# Editing a nanobody against a DUF4783 domain-containing protein

Our target is a DUF4783 domain-containing protein from Marinifilaceae: MYFSHSICVKVYDIKLKIIHMRFIKYIFAGMFFLLVCSSSAISQNQDDLPRELITAFKQGNSISLSNFFGERIQLTIQDKEAIYSKSQATQIMAKFFREFPPTGFSKKHVGGKPDARYVIGSLTTTKGSFRVNLYLKNDTGKFVVHQLRIEKN

Here is our starting nanobody, numbered sequentially along the chain: EVQLVESGGRLVRTGGSLRLSCAASGYISRFSVLGWFRQAPGKEREVVAAIKLNTGITWYADSVKGRFTISRDNAKNTVYLQMNSLKPEDTAVYYCARLMVFNDDDGTHFPADYWGQGTQVTVSS

Every structure and binding effect I describe is computed, not measured.

## The CDR1 contact patch and the middle of CDR3

We begin with p.Phe31Arg in CDR1 and p.Thr108Asp in CDR3. Upon these edits, the complex is predicted to form far less readily. In the starting binder, Phe31 rests against target Thr76, Asp79, Lys80 and Glu81, while Thr108 hydrogen-bonds to target Lys113. You might expect arginine to suit the acidic residues and aspartate to suit the lysine. But the variant cannot be placed reliably on the target, so I can't say which edit is responsible. The starting design remains our parent sequence, the best so far and the one we edit next.

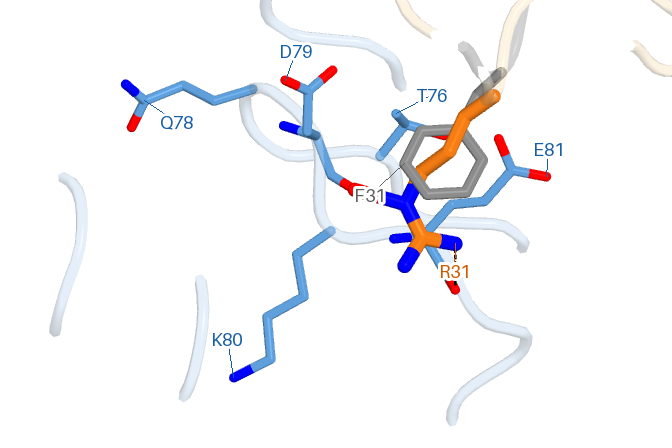
Binder edit p.Phe31Arg, with the old side chain in gray, the new one in orange, and target Thr76, Gln78, Asp79, Lys80 and Glu81 in blue. Only one of the repeated predictions is pictured each time, with dashes for its possible hydrogen bonds; the description keeps to bonds found in a majority of the models.

Owing to p.Val101Phe and p.His109Gln, both in CDR3, the modelled complex strengthens. Binder Val101 touches target Tyr135, whereas the larger phenylalanine also reaches Asn133, Leu134 and Gln147. Binder Gln109 keeps the histidine's contact with target Lys113, adds Gly112, and hydrogen-bonds to the backbone of Lys113 and Ala116, a job well suited to a flexible amide. Either gain could explain the result, and both edits enter the parent sequence.

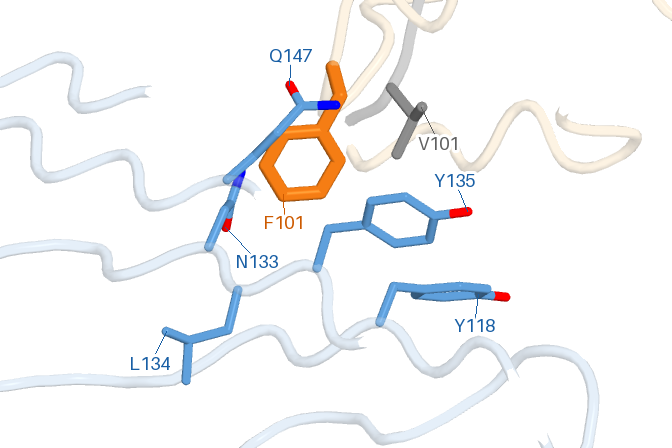
Binder edit p.Val101Phe, with target Tyr118, Asn133, Leu134, Tyr135 and Gln147.

Next, the binder's CDR3 is altered by p.Arg98Tyr and p.Phe102Tyr. Its predicted grip is thereby loosened. Binder Arg98 forms a salt bridge with target Glu151, although it also sits near the target's positive Arg131. Tyr98 makes no lasting contact. Binder Tyr102 hydrogen-bonds through its backbone to target Gln147, which Phe102 only grazes. The binder repositions, gaining contacts through CDR1, but its Asp113 lets go of target Asn133 and its Tyr114 leaves target Arg131. I suspect the losses outweigh the gains. We keep neither edit.

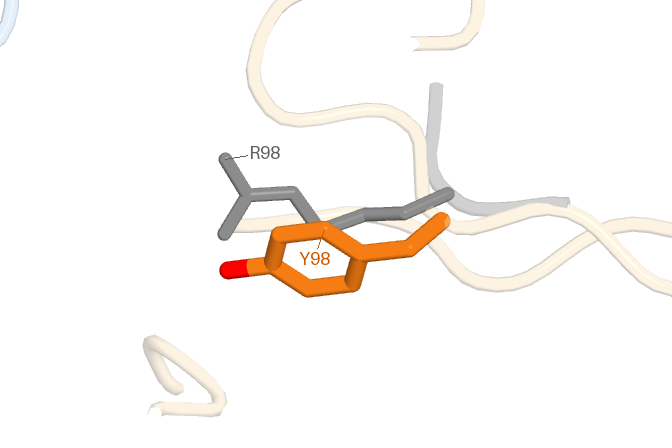
Binder edit p.Arg98Tyr, with the old binder laid onto the new pose and no target residue near enough to draw.

Due to p.Phe101Val and p.Pro111Ala in CDR3, the computed interaction is reinforced. Notice that we have just undone an earlier edit. Binder Val101 gives up the ring's broad packing and makes a backbone hydrogen bond to target Gln147, while Ala111 touches target Tyr118 as the proline does. In the shifted pose, binder Met100 leaves target Ile120, but binder Phe102 settles against target Tyr118 and Tyr135, and the backbone of binder Asn103 bonds to that same Tyr135. Removing a rigid proline may let the loop seat differently, though the two edits aren't separated here. Both go forward.

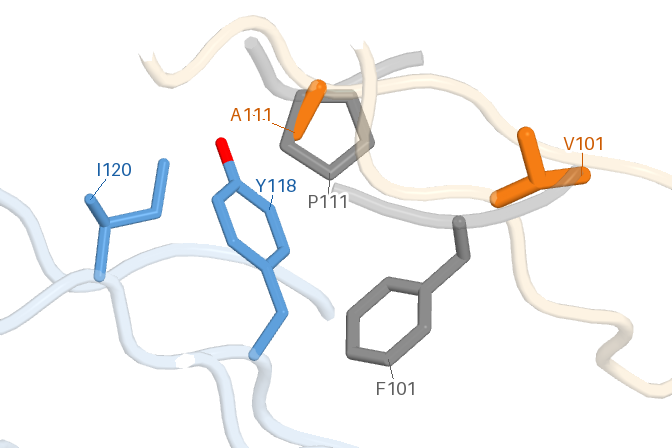
Binder edits p.Phe101Val and p.Pro111Ala, with target Tyr118 and Ile120 and the old binder laid onto the new pose.

## Around the target's glutamates

Now take p.Lys52His in CDR2 with p.Thr108Tyr in CDR3. I'd call this pair a heavy loser for predicted binding. Binder Lys52 pairs with target Glu81, despite the target's like-charged Arg149 nearby. Histidine, shorter and mostly neutral, finds no stable partner. Binder position 108 has no steady contact before or after. As the pose moves, binder Phe31 loses target Thr76, and binder Asn103 loses its bond to target Tyr135. The missing salt bridge is a plausible cause, but I can't exclude the tyrosine. The parent sequence stands.

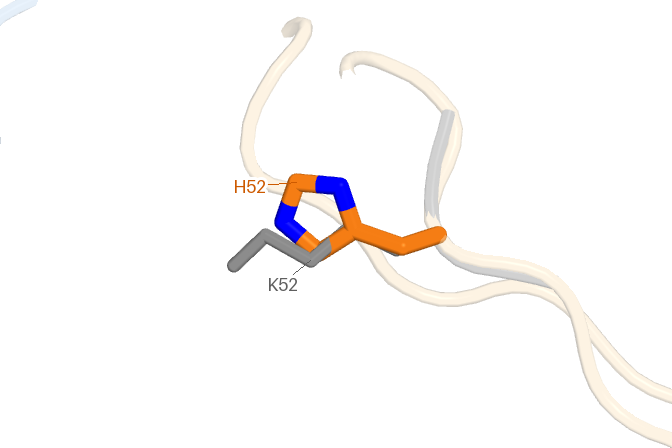
Binder edit p.Lys52His, with the old binder laid onto the new pose and no target residue within drawing range.

With p.Arg98Tyr alone, the modelled complex seems more loosely bound. This time binder Tyr98 does reach target Glu151, but with a hydrogen bond in place of the salt bridge. The pose adjusts, so that binder Asp113 gains a salt bridge with target Arg131 and binder Tyr114 loses a hydrogen bond to target Asn153. Since the edit is isolated, I infer that a neutral hydroxyl is a poor substitute for a positive charge here. We keep the arginine.

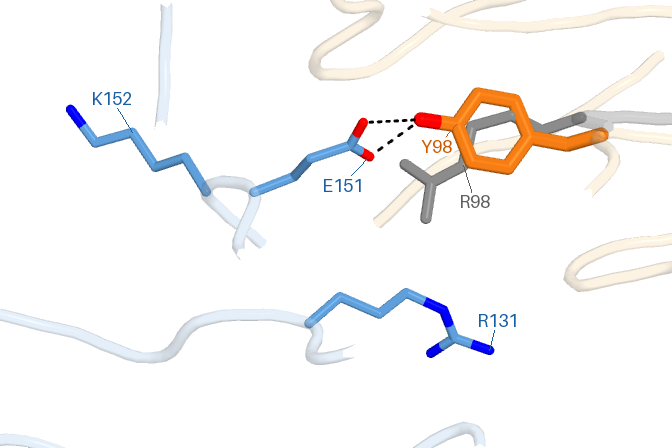
Binder edit p.Arg98Tyr, with target Arg131, Glu151 and Lys152.

## The target's tyrosine patch

Upon p.Phe102Leu in CDR3, the complex is expected to form more readily. Binder Leu102 lies against target Tyr118 and Tyr135, just as the phenylalanine does, so we have to look at its surroundings. The binder reseats, adding a backbone hydrogen bond from its Asn103 to target Lys137 and a salt bridge from its Asp113 to target Arg131. Perhaps the smaller side chain preserves the hydrophobic packing while letting polar partners meet. Leu102 joins the parent sequence.

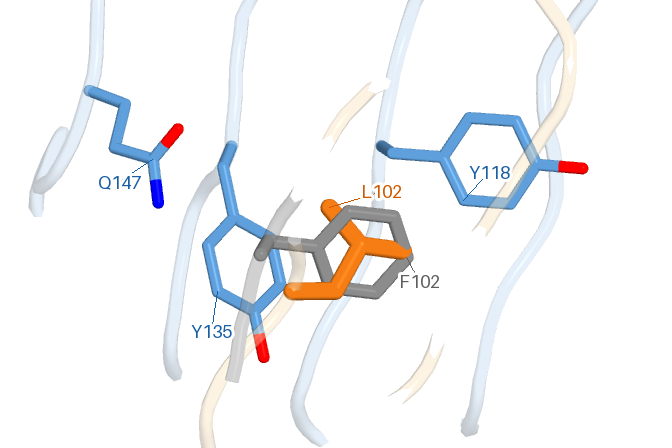
Binder edit p.Phe102Leu, with target Tyr118, Tyr135 and Gln147.

Owing to p.Met100Asn, in the same loop, the predicted complex weakens greatly. Binder Met100 nestles against target Tyr118 and Asn133. Asparagine still touches both, and hydrogen-bonds to them and to target Arg149. Yet the pose changes, binder Asn103 loses its bond to target Lys137, and binder Asp113 stops packing against target Arg131. Remember that a polar group must shed water to enter an interface, and its new bonds may not repay that cost. Methionine stays.

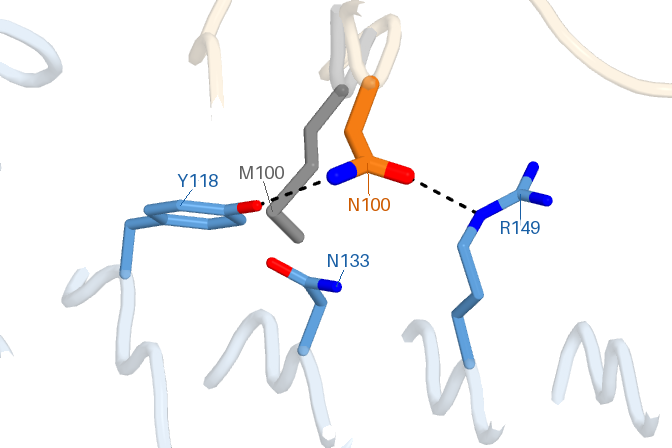
Binder edit p.Met100Asn, with target Tyr118, Asn133 and Arg149 and the old binder laid onto the new pose.

## The target's loops and neighboring strands

The binder is now altered by p.Phe31His in CDR1 and p.Asp104Glu in CDR3. Its computed grip is thereby loosened. Binder His31 touches target Asp79 and Glu81 and makes backbone-mediated hydrogen bonds with Asp79 and Arg149, but it lacks the phenylalanine's contacts with target Thr76 and Lys80. Binder Glu104 keeps the salt bridge to target Lys113 and also leans against it. With the shift in pose, binder Arg30 loses its salt bridge to target Asp79, and binder Asn103 its bond to target Tyr135. The smaller, more polar ring may cover its patch less well, though either edit could contribute. Neither is kept.

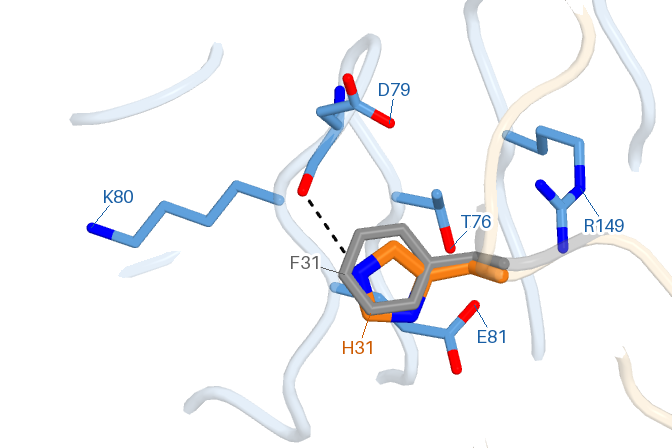
Binder edit p.Phe31His, with target Thr76, Asp79, Lys80, Glu81 and Arg149.

Due to p.Leu102Ile and p.Asp104Glu, the modelled interaction is severely undermined. Locally, little changes: binder Ile102 still meets target Tyr118 and Tyr135, and Glu104 still pairs with target Lys113. But the binder moves. Its Ser32 and Met100 gain contacts, while its Asn103 loses the backbone bonds to target Tyr135 and Lys137, and its Asp106 parts from target Lys113. Isoleucine's branch near the backbone, or glutamate's extra length, may pull the loop out of line. The parent sequence is unchanged.

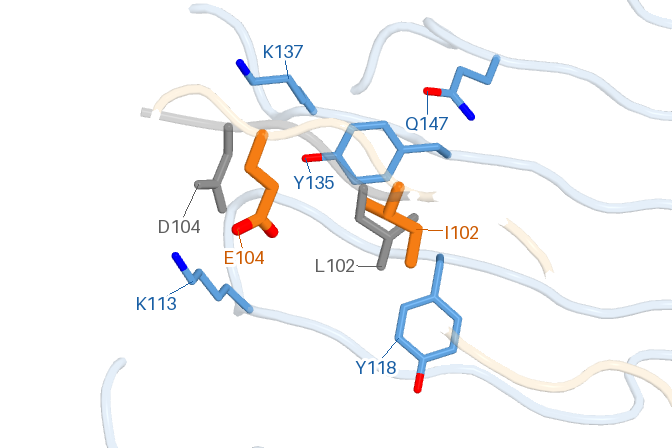
Binder edits p.Leu102Ile and p.Asp104Glu, with target Lys113, Tyr118, Tyr135, Lys137 and Gln147.

What about p.Arg98Tyr together with p.Asn103Tyr? I'd call that a big loser for predicted binding. Binder Tyr98 again trades the salt bridge with target Glu151 for a hydrogen bond. The pose shifts, and the backbone at binder position 103 bonds to target Gln147 instead of Tyr135 and Lys137. We have seen Tyr98 cost something by itself, and the changed backbone pairing may add to that. We discard both edits.

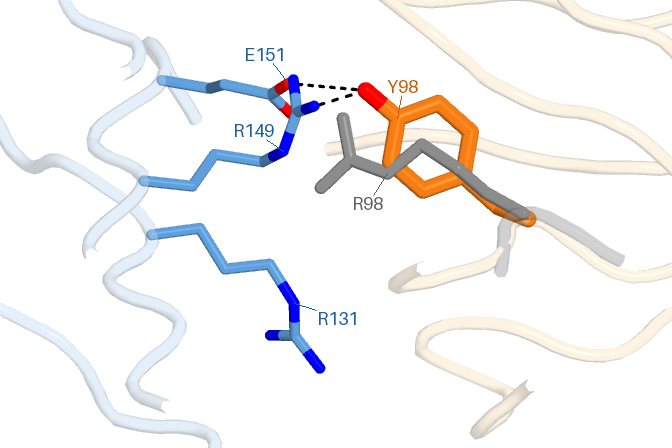
Binder edit p.Arg98Tyr, with target Arg131, Arg149 and Glu151.

## The base of CDR3

With p.Met100Thr and p.Asp113Trp, the computed complex seems far more loosely bound. In the parent sequence, binder Met100 touches target Tyr118 and Asn133. Binder Asp113 hydrogen-bonds to that asparagine and holds target Arg131 through packing, a salt bridge and a backbone bond. Tryptophan cannot supply the charge, and threonine lacks methionine's reach, but that is only chemical reasoning, because the variant has no trustworthy pose. Neither edit goes forward.

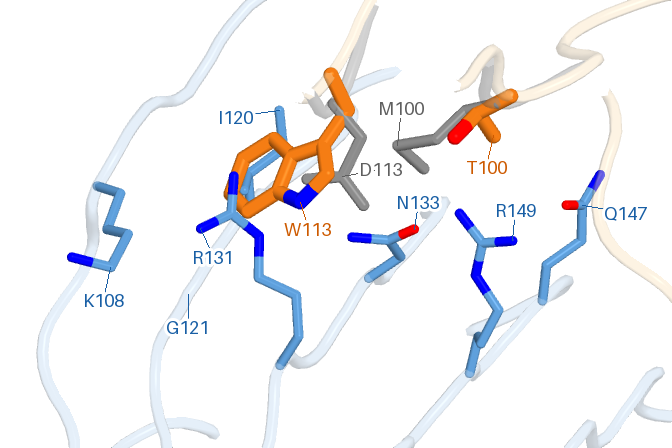
Binder edits p.Asp113Trp and p.Met100Thr, laid onto the earlier design's pose, with target residues including Ile120, Arg131, Asn133 and Arg149.

Upon p.Tyr114Asp, the complex is predicted to form less readily. Binder Tyr114 lies against target Arg131, and aspartate turns that contact into a salt bridge. However, the binder moves, and its neighboring Asp113 loses its backbone bond to target Arg131 and its hydrogen bond to Asn133. New packing by binder Tyr27, Ser29 and Met100 apparently doesn't compensate. The adjacent acids may be competing for the same arginine. We retain the tyrosine.

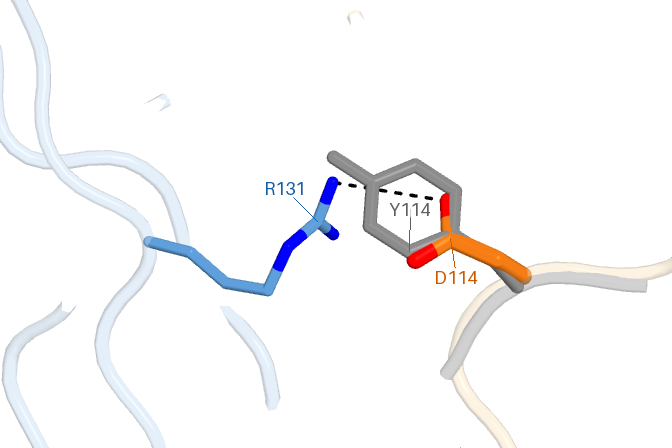
Binder edit p.Tyr114Asp, with target Arg131 and the old binder laid onto the new pose.

## Across CDR1 and CDR3

Owing to p.Tyr27Asn in CDR1 and p.Val101Ser in CDR3, the modelled complex weakens sharply. Binder Tyr27 only brushes target Asp79 and Lys152, and Asn27 is similarly marginal beside target Lys152 and Asn153. Binder Ser101 hydrogen-bonds to target Gln147, as valine does through its backbone. The larger changes lie elsewhere: in the new pose, binder Leu102 leaves target Tyr118 and Tyr135, and binder Arg30 loses its salt bridge to target Asp79. I suspect the lost packing, without knowing which edit causes it. Both are dropped.

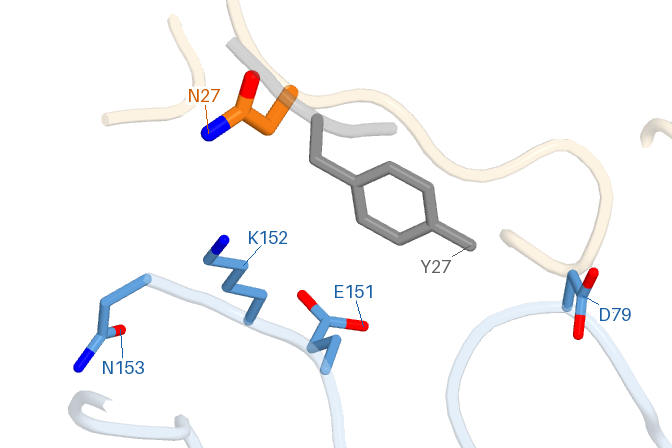
Binder edit p.Tyr27Asn, with target Asp79, Glu151, Lys152 and Asn153.

The binder is next altered by p.Arg30Glu in CDR1 and p.Asp104Asn in CDR3. Its predicted grip stays about as it was. Binder Arg30 engages both the charge and the backbone of target Asp79, whereas Glu30 holds on to nothing consistently. At binder position 104, a salt bridge with target Lys113 gives way to a hydrogen bond with target Tyr135, and the pose shifts. These salt bridges may be worth little, or the edits may offset each other. We stay with the parent sequence.

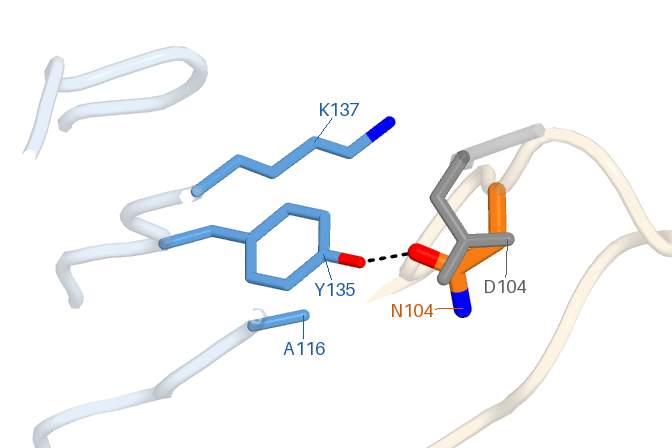
Binder edit p.Asp104Asn, with target Ala116, Tyr135 and Lys137 and the old binder laid onto the new pose.

Due to p.Asn103Asp and p.Asp113Pro in CDR3, the computed interaction is badly undermined. Binder Asp103 merely skims target Tyr135, without the earlier backbone bonds to it and Lys137. Binder Pro113, which has neither a charge nor a backbone NH, abandons target Arg131 and Asn133 for the target's His109 and Ile120. As the pose changes, binder Tyr114 also leaves target Arg131. Losses at both sites probably contribute, and we keep neither edit.

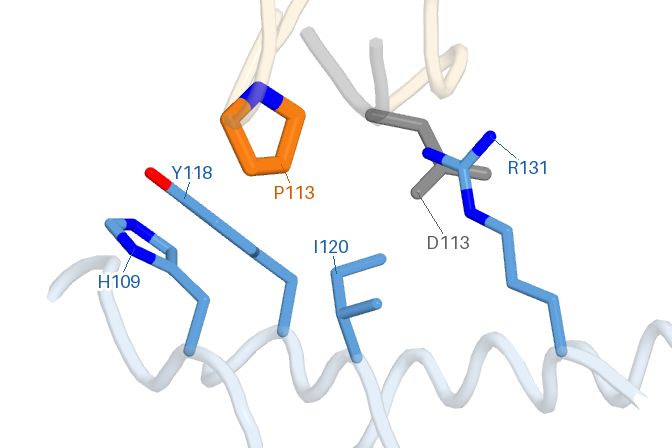
Binder edit p.Asp113Pro, with target His109, Tyr118, Ile120 and Arg131 and the old binder laid onto the new pose.

## The whole interface

Our best design carries p.Phe102Leu, p.His109Gln and p.Pro111Ala, with position 101 back at valine. It is predicted to bind far better than the start, and its interface is modelled with confidence.

Here is its sequence: EVQLVESGGRLVRTGGSLRLSCAASGYISRFSVLGWFRQAPGKEREVVAAIKLNTGITWYADSVKGRFTISRDNAKNTVYLQMNSLKPEDTAVYYCARLMVLNDDDGTQFAADYWGQGTQVTVSS

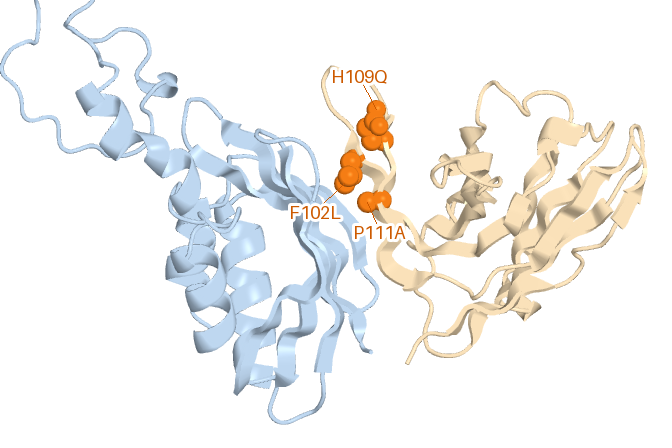
The whole final complex, with the target in pale blue, the binder in pale orange, and side chains that differ from the start as orange spheres.

So what does this target want? The predictions favor a CDR3 that lays hydrophobic side chains on its strands: binder Met100 against target Tyr118 and Asn133, Leu102 against target Tyr118 and Tyr135, and a small Ala111 beside target Tyr118. Among the retained edits, only the leucine shows its benefit in isolation. The loop's backbone appears to matter too, with binder Val101 bonding to target Gln147 and binder Asn103 to target Tyr135 and Lys137.

Around that core, the predictions favor positive charges at binder positions 52 and 98, facing target Glu81 and Glu151. They also favor an acid at binder 113 and an aromatic ring at 114, both on target Arg131, and phenylalanine at binder 31 over target Thr76 and Asp79 to Glu81. The evidence for positions 31, 52 and 113 comes only from paired edits, as does the apparent tolerance at 30 and 104.

They disfavor polar replacements for binder Met100, tyrosine at 98 and another acid at 114. Above all, they warn against adding a hydrogen bond or salt bridge at the price of the contacts that seat the rest of CDR3.